The target was a putative bacterial methylase. The site approached by a nanobody spanned a group of β-strands, a neighbouring helix and several loops, with aromatic, aliphatic and charged side chains.

Target sequence: MLPDCEISAVEINKKATQILHSKGFKVYNQSILDFNVDYKRDFVFIKTVLIHINPEELQNVYQKLYDASSQYIMIAEYYNPTPVEVLYRGHSSKLFKRDFAGEMLDKFSNLKLVDYGFTYHRDNYYCNDDLNWFLLEKLDD

Starting nanobody: QLQLVESGGGLVQAGGSMRLSCAASRNIKGLLYGWHRQAPGKQRELVAKIFFPFRNYADSVKGRFTISRDNTKNTVYLQMNSLKVEDTAVYYCAAFDFASMKDYWGQGTQVTVSS

This is the structural model for those sequences.
């Protein structure tokens, strides 16, 4: 049987939150830095949030993602094999591209990469931002 | 734009079996695929969904219906066994894309179960 899927997503705009709710996911429209993990979900999903987090805070955020999931974590972010900073919205904001999923795998020895993929902005059938998604699985102890 | 085309519907006697197919125009991993159905005068309802290793079924079809996916053919299947008259409906294939937050729907295929 498939377990119930529960998504903890932070800083998602209001429309995306409503769409995910209609699919049966529980969504939190708040900063991940302020999120307190009070129970585990079967499936934790984070999309275009980590790229906005000051790298100094990432270890704390990774721990929250890990603690919030009992089975699966899906990360959908702008990827780069090494850490880089990119200007966003002119000169007032930065994006931090890196191997977020790889850093999670390095930090937690009981995580396993299950699958990954790429969405491409020029795809005629599936036109999205250039995102990489990674599905990670928590192994039983 | 992603296109979904259902096939395999038709007339079947109660107790029989039928397999629906949903061909996708591209092989896009990471989509949530589902089968929905709508009987005359009723609201469309989820029948089954598949997302990576997760499969989920409506209580009314558990044990009788099986959803599966063949990524090499870009096709999602619904195997329907032990069909009942109340399974009569138009069956729709759907895909949900987490990146765009959009649904894609097929045109539907009629399944009629006669007693």
């Amino acid at each position: 049987m498939l377990p119930d899927c529960e998504i903890s997503a932070v800083e998602i705009n209001k429309k995306a939150t409503q769409i995910l709710h209609s699919k049966g996911f529980k969504v939190y429209n708040q900063s991940i830095l302020d999120f307190n993990v009070d129970y585990k979900r079967d499936f934790v999903f984070i999309k275009t949030v980590l790229i906005h987090i000051n790298p100094e805070e990432l270890q704390n955020v990774y721990q929250k993602l890990y603690d919030a999931s009992s089975q699966y974590i899906m990360i959908a972010e702008y990827y780069n094999p090494t850490p880089v900073e990119v200007l966003y919205r002119g000169h007032s904001s930065k994006l931090f591209k890196r191997d977020f999923a790889g850093e999670m795998l390095d930090k937690f020895s009981n995580l396993k990469l299950v699958d990954y993929g790429f969405t491409y902005h020029r795809d005629n059938y599936y036109c999205n931002d250039d995102l990489n998604w990674f599905l990670l699985e928590k192994l039983d102890d | 734009q992603l296109q979904l085309v259902e096939s395999g519907g038709g007339l079947v006697q109660a107790g029989g079996s039928m397999r629906l197919s949903c061909a996708a125009s591209r092989n896009i991993k990471g989509l949530l695929y589902g089968w929905h159905r709508q009987a005359p005068g009723k609201q469309r309802e989820l029948v089954a969904k598949i997302f990576f290793p997760f499969r989920n079924y409506a209580d009314s079809v558990k044990g009788r219906f099986t959803i599966s996916r063949d990524n090499t053919k870009n096709t999602v299947y619904l195997q329907m066994n032990s069909l009942k008259v109340e399974d009569t409906a138009v069956y729709y294939c759907a895909a949900f894309d987490f990146a765009s937050m959009k649904d894609y729907w097929g045109q539907g295929t009629q399944v009629t179960v006669s007693s």

Every structure and binding outcome here was predicted from a modelled interface, not measured. Numbering is sequential along each chain and follows no antibody scheme.

In the starting design, CDR1 residues R26 and K29 formed salt bridges with target D123 and D115. In CDR2, F51, F52 and F54 met hydrophobic target residues including F43, L135 and Y72. In CDR3, F98 lay against target L20, F25 and F45, while D103 paired with target K23. This design was the first template, the best design so far, on which edits were made.

## Variant 1

G30N, F98R and Y104H together were predicted to be deleterious. No reliable binding pose emerged, so the new contacts were unknown. Putting a charge where binder F98 had met target L20, F25 and F45 was a plausible cause, although that edit was not tested alone.

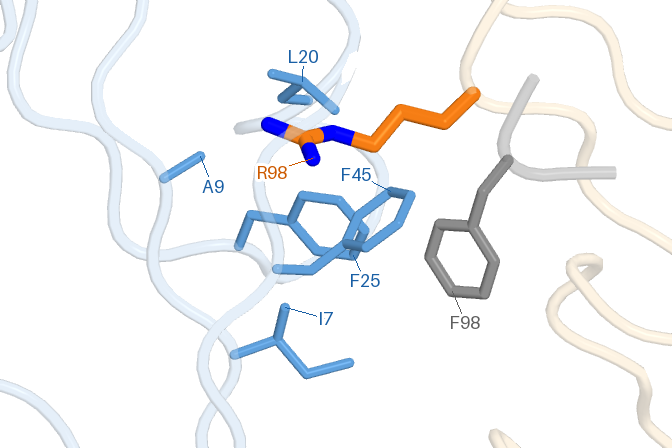
F98R near target L20, F25 and F45, with the old side chain gray, the new one orange and target residues blue. The close-ups each come from a single predicted structure, whose polar contacts are dashed; the text goes by what most predictions agree on, which may be fewer bonds.

## Variant 2

R55L with D103W was predicted to be deleterious. The binder could not be placed with confidence. Its R55 had only grazed target L2, whereas D103 had formed a salt bridge with target K23 that tryptophan could not supply.

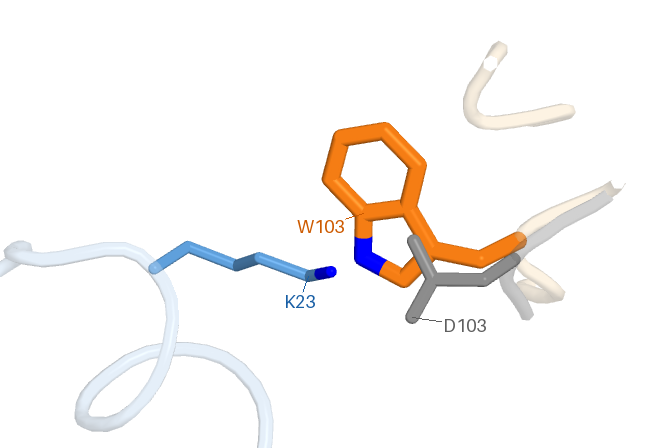
D103W beside target K23, with the variant laid onto the template's pose.

## Variant 3

Pairing F54K with D103W was also predicted to be deleterious, and the pose was uncertain. Besides removing the acidic partner of target K23, the edits replaced a ring that had rested on target L2 and Y72. Either loss could have mattered.

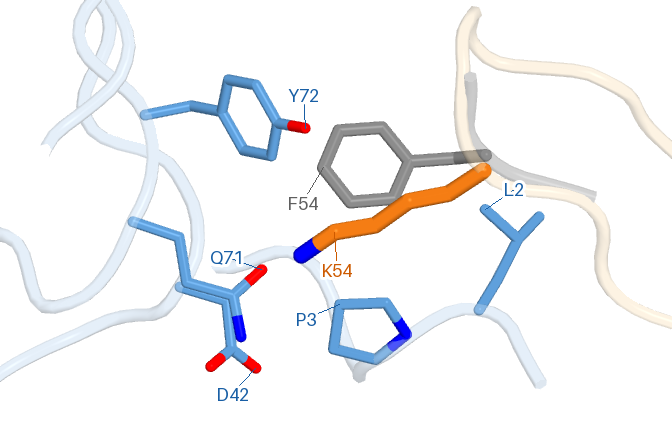
F54K near target L2, D42 and Y72, overlaid on the template's pose.

## Variant 4

The predicted effect of F54I, S100N and M101E was neutral. Binder I54 kept a hydrophobic contact with target Y72 and reached C5 and F43, while binder N100 hydrogen-bonded to target N128. Binder E101 traded packing on target I19 and L20 for a salt bridge with K47. Gains and losses may have cancelled, and the edits were not kept.

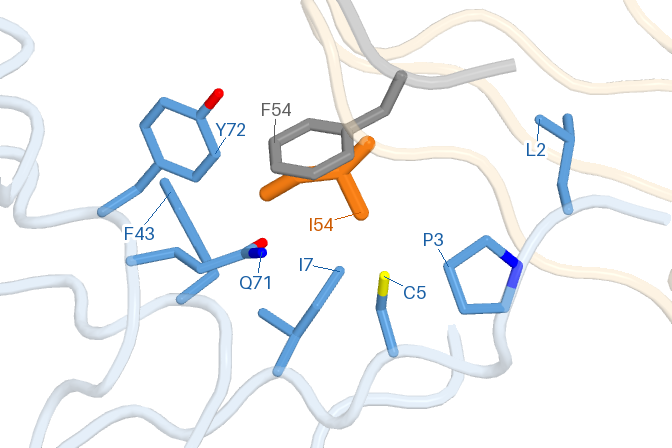
F54I among target L2, C5, F43 and Y72.

## Variant 5

F51V, F96Y and A99Q were predicted to be deleterious as a set. The original residues had touched target F43, I19 and K23, and N128, respectively. A smaller residue at 51 might have left a gap, or glutamine might have suited position 99 poorly, but no dependable pose was available to tell.

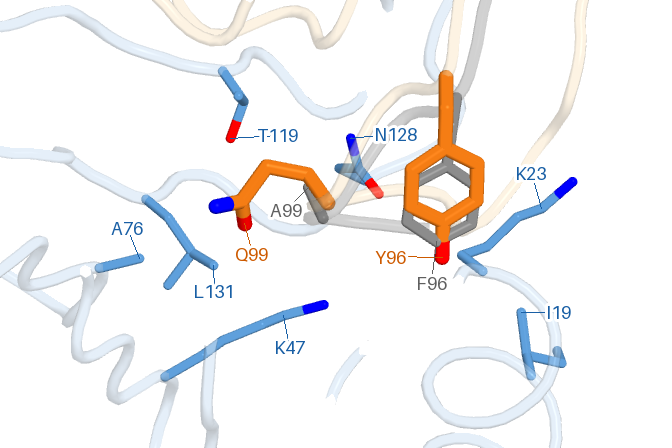
A99Q and F96Y near target I19, K23, K47 and N128.

## Variant 6

For N56R with F98N, the prediction was deleterious, again without a trustworthy pose. As in variant 1, a polar side chain replaced the ring facing target L20, F25 and F45. Both results suggested that this patch favored a hydrophobic partner, though both involved other edits.

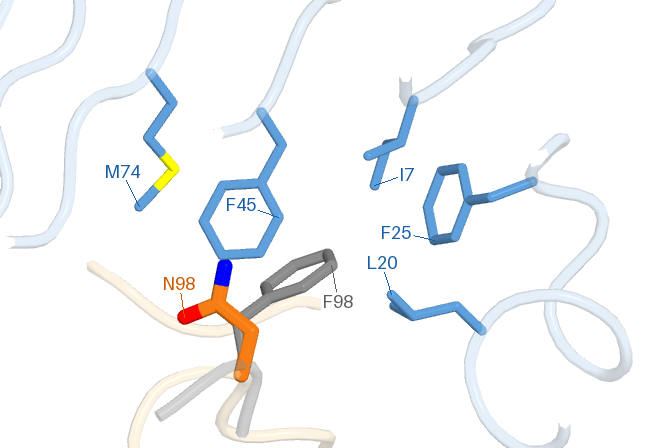
F98N near target L20, F25, F45 and M74, overlaid on the template's pose.

## Variant 7

F52H and F96Y were predicted to be deleterious. Histidine, smaller and more polar than phenylalanine, may have covered target W133 and L135 less well. With the binder's placement unresolved, the effect of the added hydroxyl at 96 could not be judged.

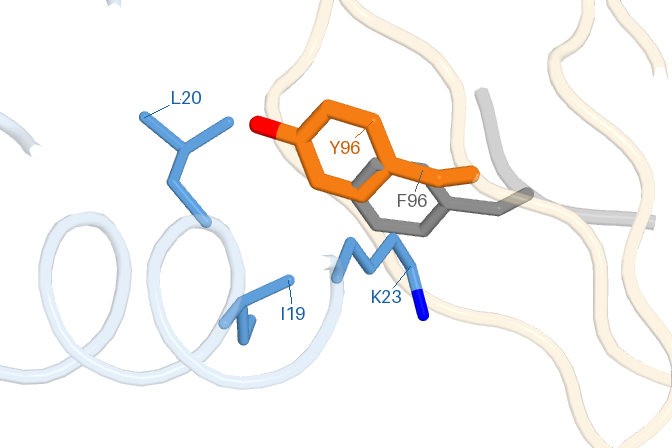
F96Y beside target I19, L20 and K23.

## Variant 8

P53K with F54Y was predicted to be strongly beneficial. Binder Y54 exchanged target L2 and Y72 for D4, C5 and D42, and hydrogen-bonded to D42. A ring with a hydroxyl plausibly suited this partly acidic surface. Binder K53 only brushed target Q71, although removing proline may have freed the loop.

Elsewhere, binder I28 and L32 gained packing on target W133 and F25, and binder K29 gained a backbone hydrogen bond to target D115. This variant became the template.

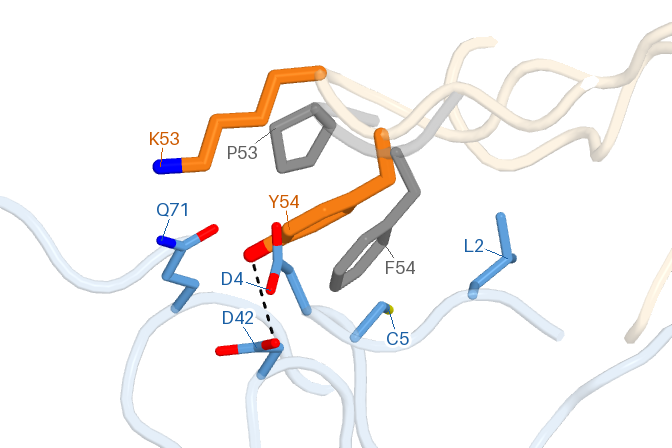
F54Y and P53K near target D4, C5, D42 and Q71, with the old binder laid onto the new pose.

## Variant 9

Y54I, N56L and K102R were predicted to be deleterious. In a shifted pose, binder I54 still touched target C5 and D42 but lost the hydrogen bond. Binder L56 reached target C5, and R102 stayed on target Y126. The recent CDR1 gains at target W133 and D115 also disappeared. The result was consistent with a role for the hydroxyl at 54, without isolating it.

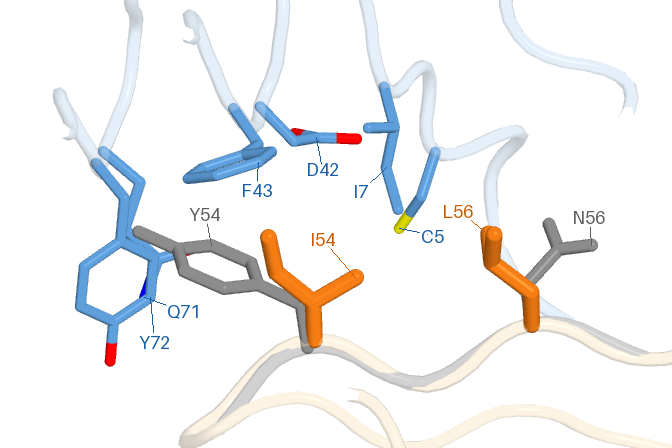
Y54I and N56L near target C5, D42 and Y72, with the old binder laid onto the new pose.

## Variant 10

The combination of K102W and Y104L was predicted to be deleterious. Binder W102 kept contact with target Y126, but L104 gave up most of the tyrosine's packing on target Y125 and Y126. Binder D103 also lost a backbone hydrogen bond to Y126. This aromatic target loop may have preferred a broad ring at 104.

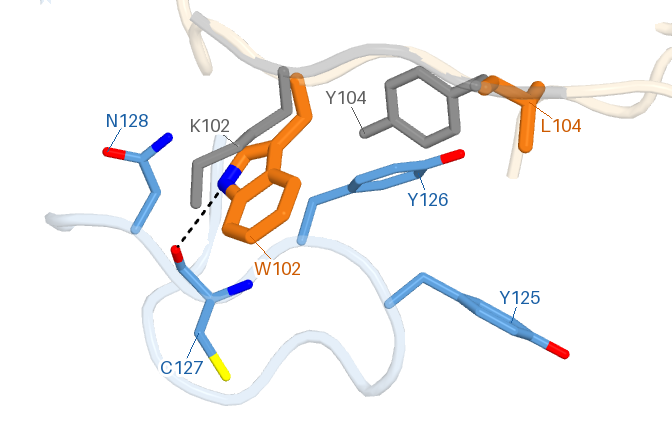
K102W and Y104L beside target Y125 and Y126.

## Variant 11

Together, F52Y, R55I and M101E were predicted to be beneficial. Binder Y52 stayed on target L135, reached V114 and hydrogen-bonded to D115. Binder E101 exchanged packing on target I19, L20 and F45 for a salt bridge with K47 and a hydrogen bond to N13. Position 55 made no lasting contact before or after.

The pose moved, restoring the salt bridges of binder R26 and K29. Better polar pairing probably helped, though M101E had also appeared in a neutral variant. All three edits entered the template.

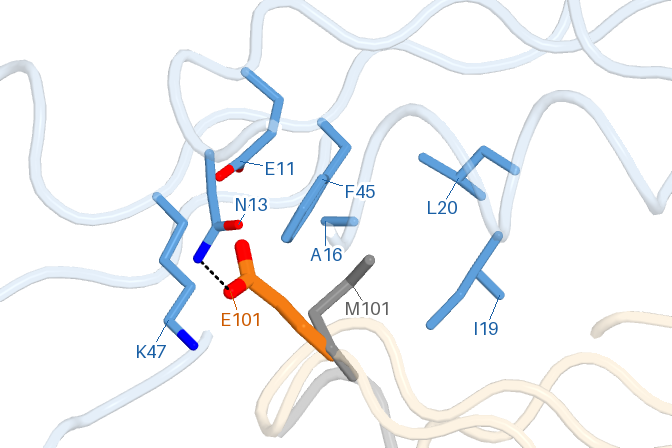
M101E near target N13, A16 and K47.

## Variant 12

F96Y with D103E was neutral in the prediction. Binder Y96 kept the contacts with target I19, L20 and K23, and E103 preserved the salt bridge with K23. These conservative edits apparently did much the same jobs as the originals, and the template was unchanged.

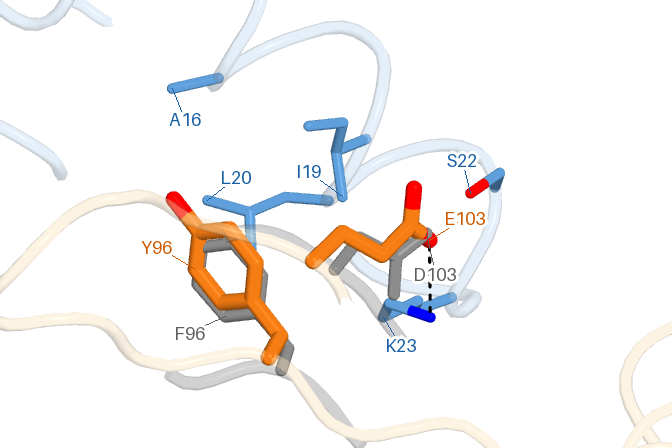
F96Y and D103E near target I19, L20 and K23.

## Variant 13

F96Y with A99L was predicted to be beneficial. Binder L99 retained alanine's contacts with target W133 and K47, adding packing on F45 and a backbone hydrogen bond to N128. As the pose adjusted, binder Y96 moved onto target F25. Leucine plausibly filled hydrophobic space that alanine had left open. The neutral variant 12 pointed toward A99L, but the two edits may have cooperated, and both were carried forward.

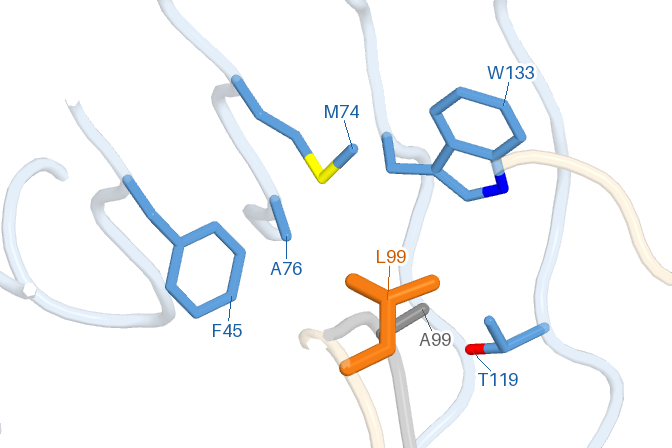
A99L among target F45, M74 and W133.

## Variant 14

K29R and N56Y were predicted to be neutral and were not retained. Binder R29 reproduced lysine's salt bridge with target D115, hydrogen bond to the Y116 backbone and packing on W133. Either long, positive side chain seemed adequate. Binder Y56 scarcely reached target D4.

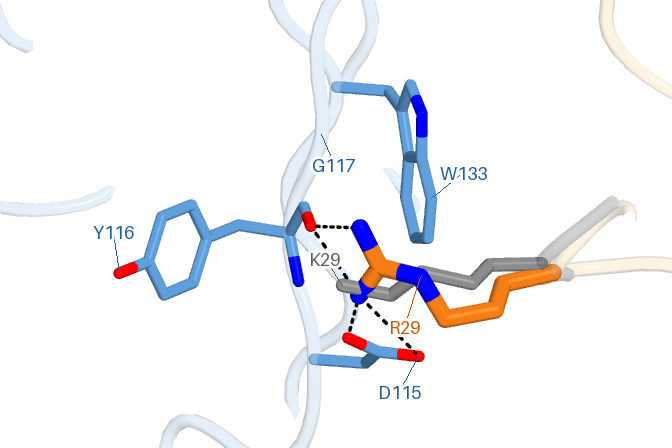
K29R beside target D115, Y116 and W133.

## Variant 15

Y52R, D97I and L99M were predicted to be strongly deleterious. Binder R52 formed a salt bridge with target D115 but left Y72 and V114. Binder I97 lost the hydrogen bond to target Y125, while M99 found new packing but left target F45 and N128. The binder also shifted, breaking its F51 and K53 contacts with target Y72. The new interactions apparently failed to replace the earlier fit.

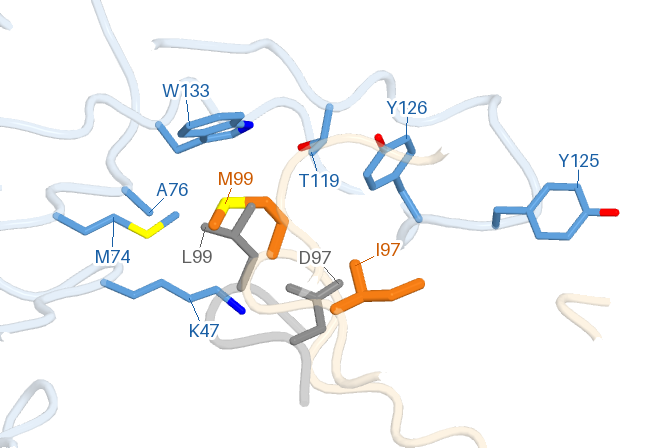
L99M and D97I near target K47, Y125, Y126 and W133.

## Variant 16

A deleterious effect was predicted for R26S with Y33D. Binder S26 touched target Y125 but could not maintain the salt bridge with D123. Position 33 went from marginal contact to no steady contact, and binder Y96 and D97 lost packing on target F25 and Y125. Both the missing charge pair and an indirect disturbance of CDR3 could have contributed.

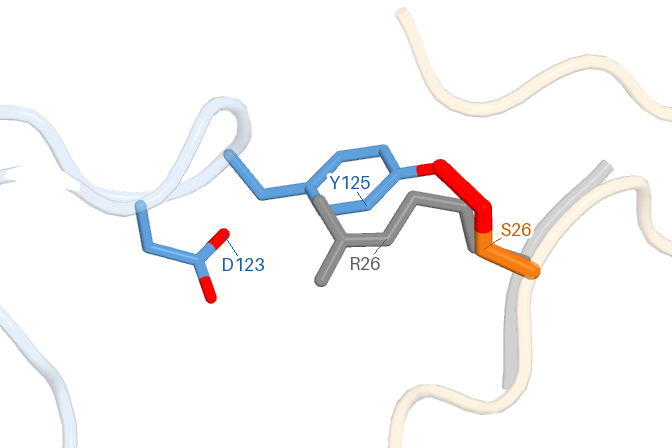
R26S near target D123 and Y125.

## Variant 17

I28G, L32F and Y52N were predicted to be strongly deleterious. Binder G28 lost packing on target Y125. The short N52 hardly reached target Y72 and V114 and lacked tyrosine's hydrogen bond to D115. In the altered pose, binder F32 met target F43 instead of L20. Shrinking two contacting side chains was a likely cost, although the bulkier F32 may also have displaced the binder.

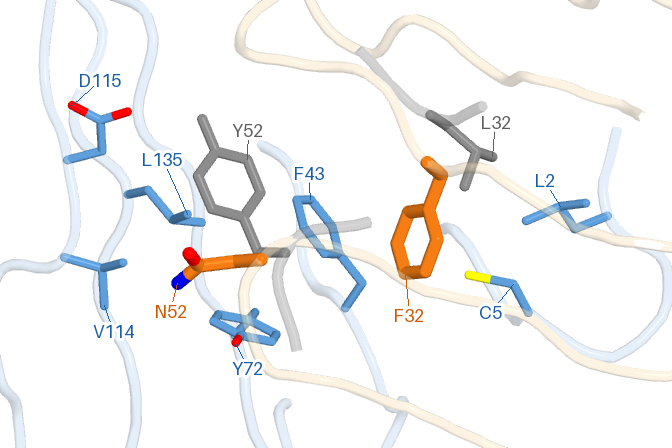
Y52N and L32F near target F43, Y72, V114 and D115.

## The resulting design

The best design was variant 13, carrying F52Y, P53K, F54Y, R55I, F96Y, A99L and M101E. It was predicted to bind far better than the start, with a confidently modelled interface.

Final nanobody: QLQLVESGGGLVQAGGSMRLSCAASRNIKGLLYGWHRQAPGKQRELVAKIFYKYINYADSVKGRFTISRDNTKNTVYLQMNSLKVEDTAVYYCAAYDFLSEKDYWGQGTQVTVSS

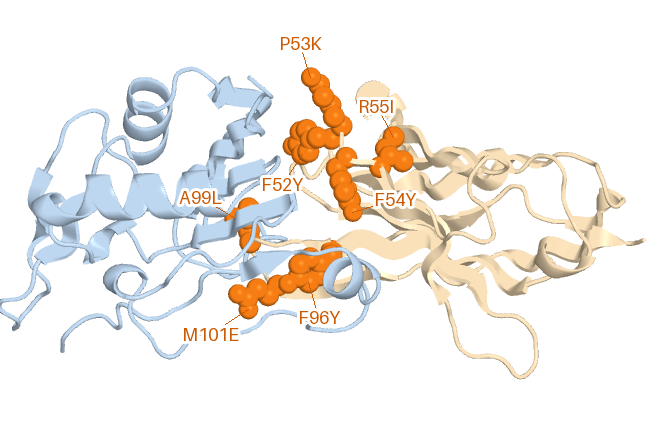
The final complex, with the target pale blue, the binder pale orange and side chains that differ from the start as orange spheres.

The predictions favored a hydrophobic centre in CDR3, with binder F98 against target I12, F25, F45 and M74, L99 against target F45 and W133, and an aromatic residue at 96. In CDR2 they favored F51 alongside tyrosines at 52 and 54, whose rings could pack while offering hydroxyls near target D115 and D42.

Around this centre, the favored designs kept positive side chains at binder 26 and 29 opposite target D123 and D115, an acidic residue at 103, and I28, D97 and Y104 against target Y125. Binder I55 and E101 were carried along without notable contacts in the final model.

Because edits came in groups, the warnings were inferences. The predictions disfavored polar replacements at 98, loss of the large rings at 51, 52 or 104, loss of tyrosine at 54, shortening of 26 or 28, and tryptophan at 103.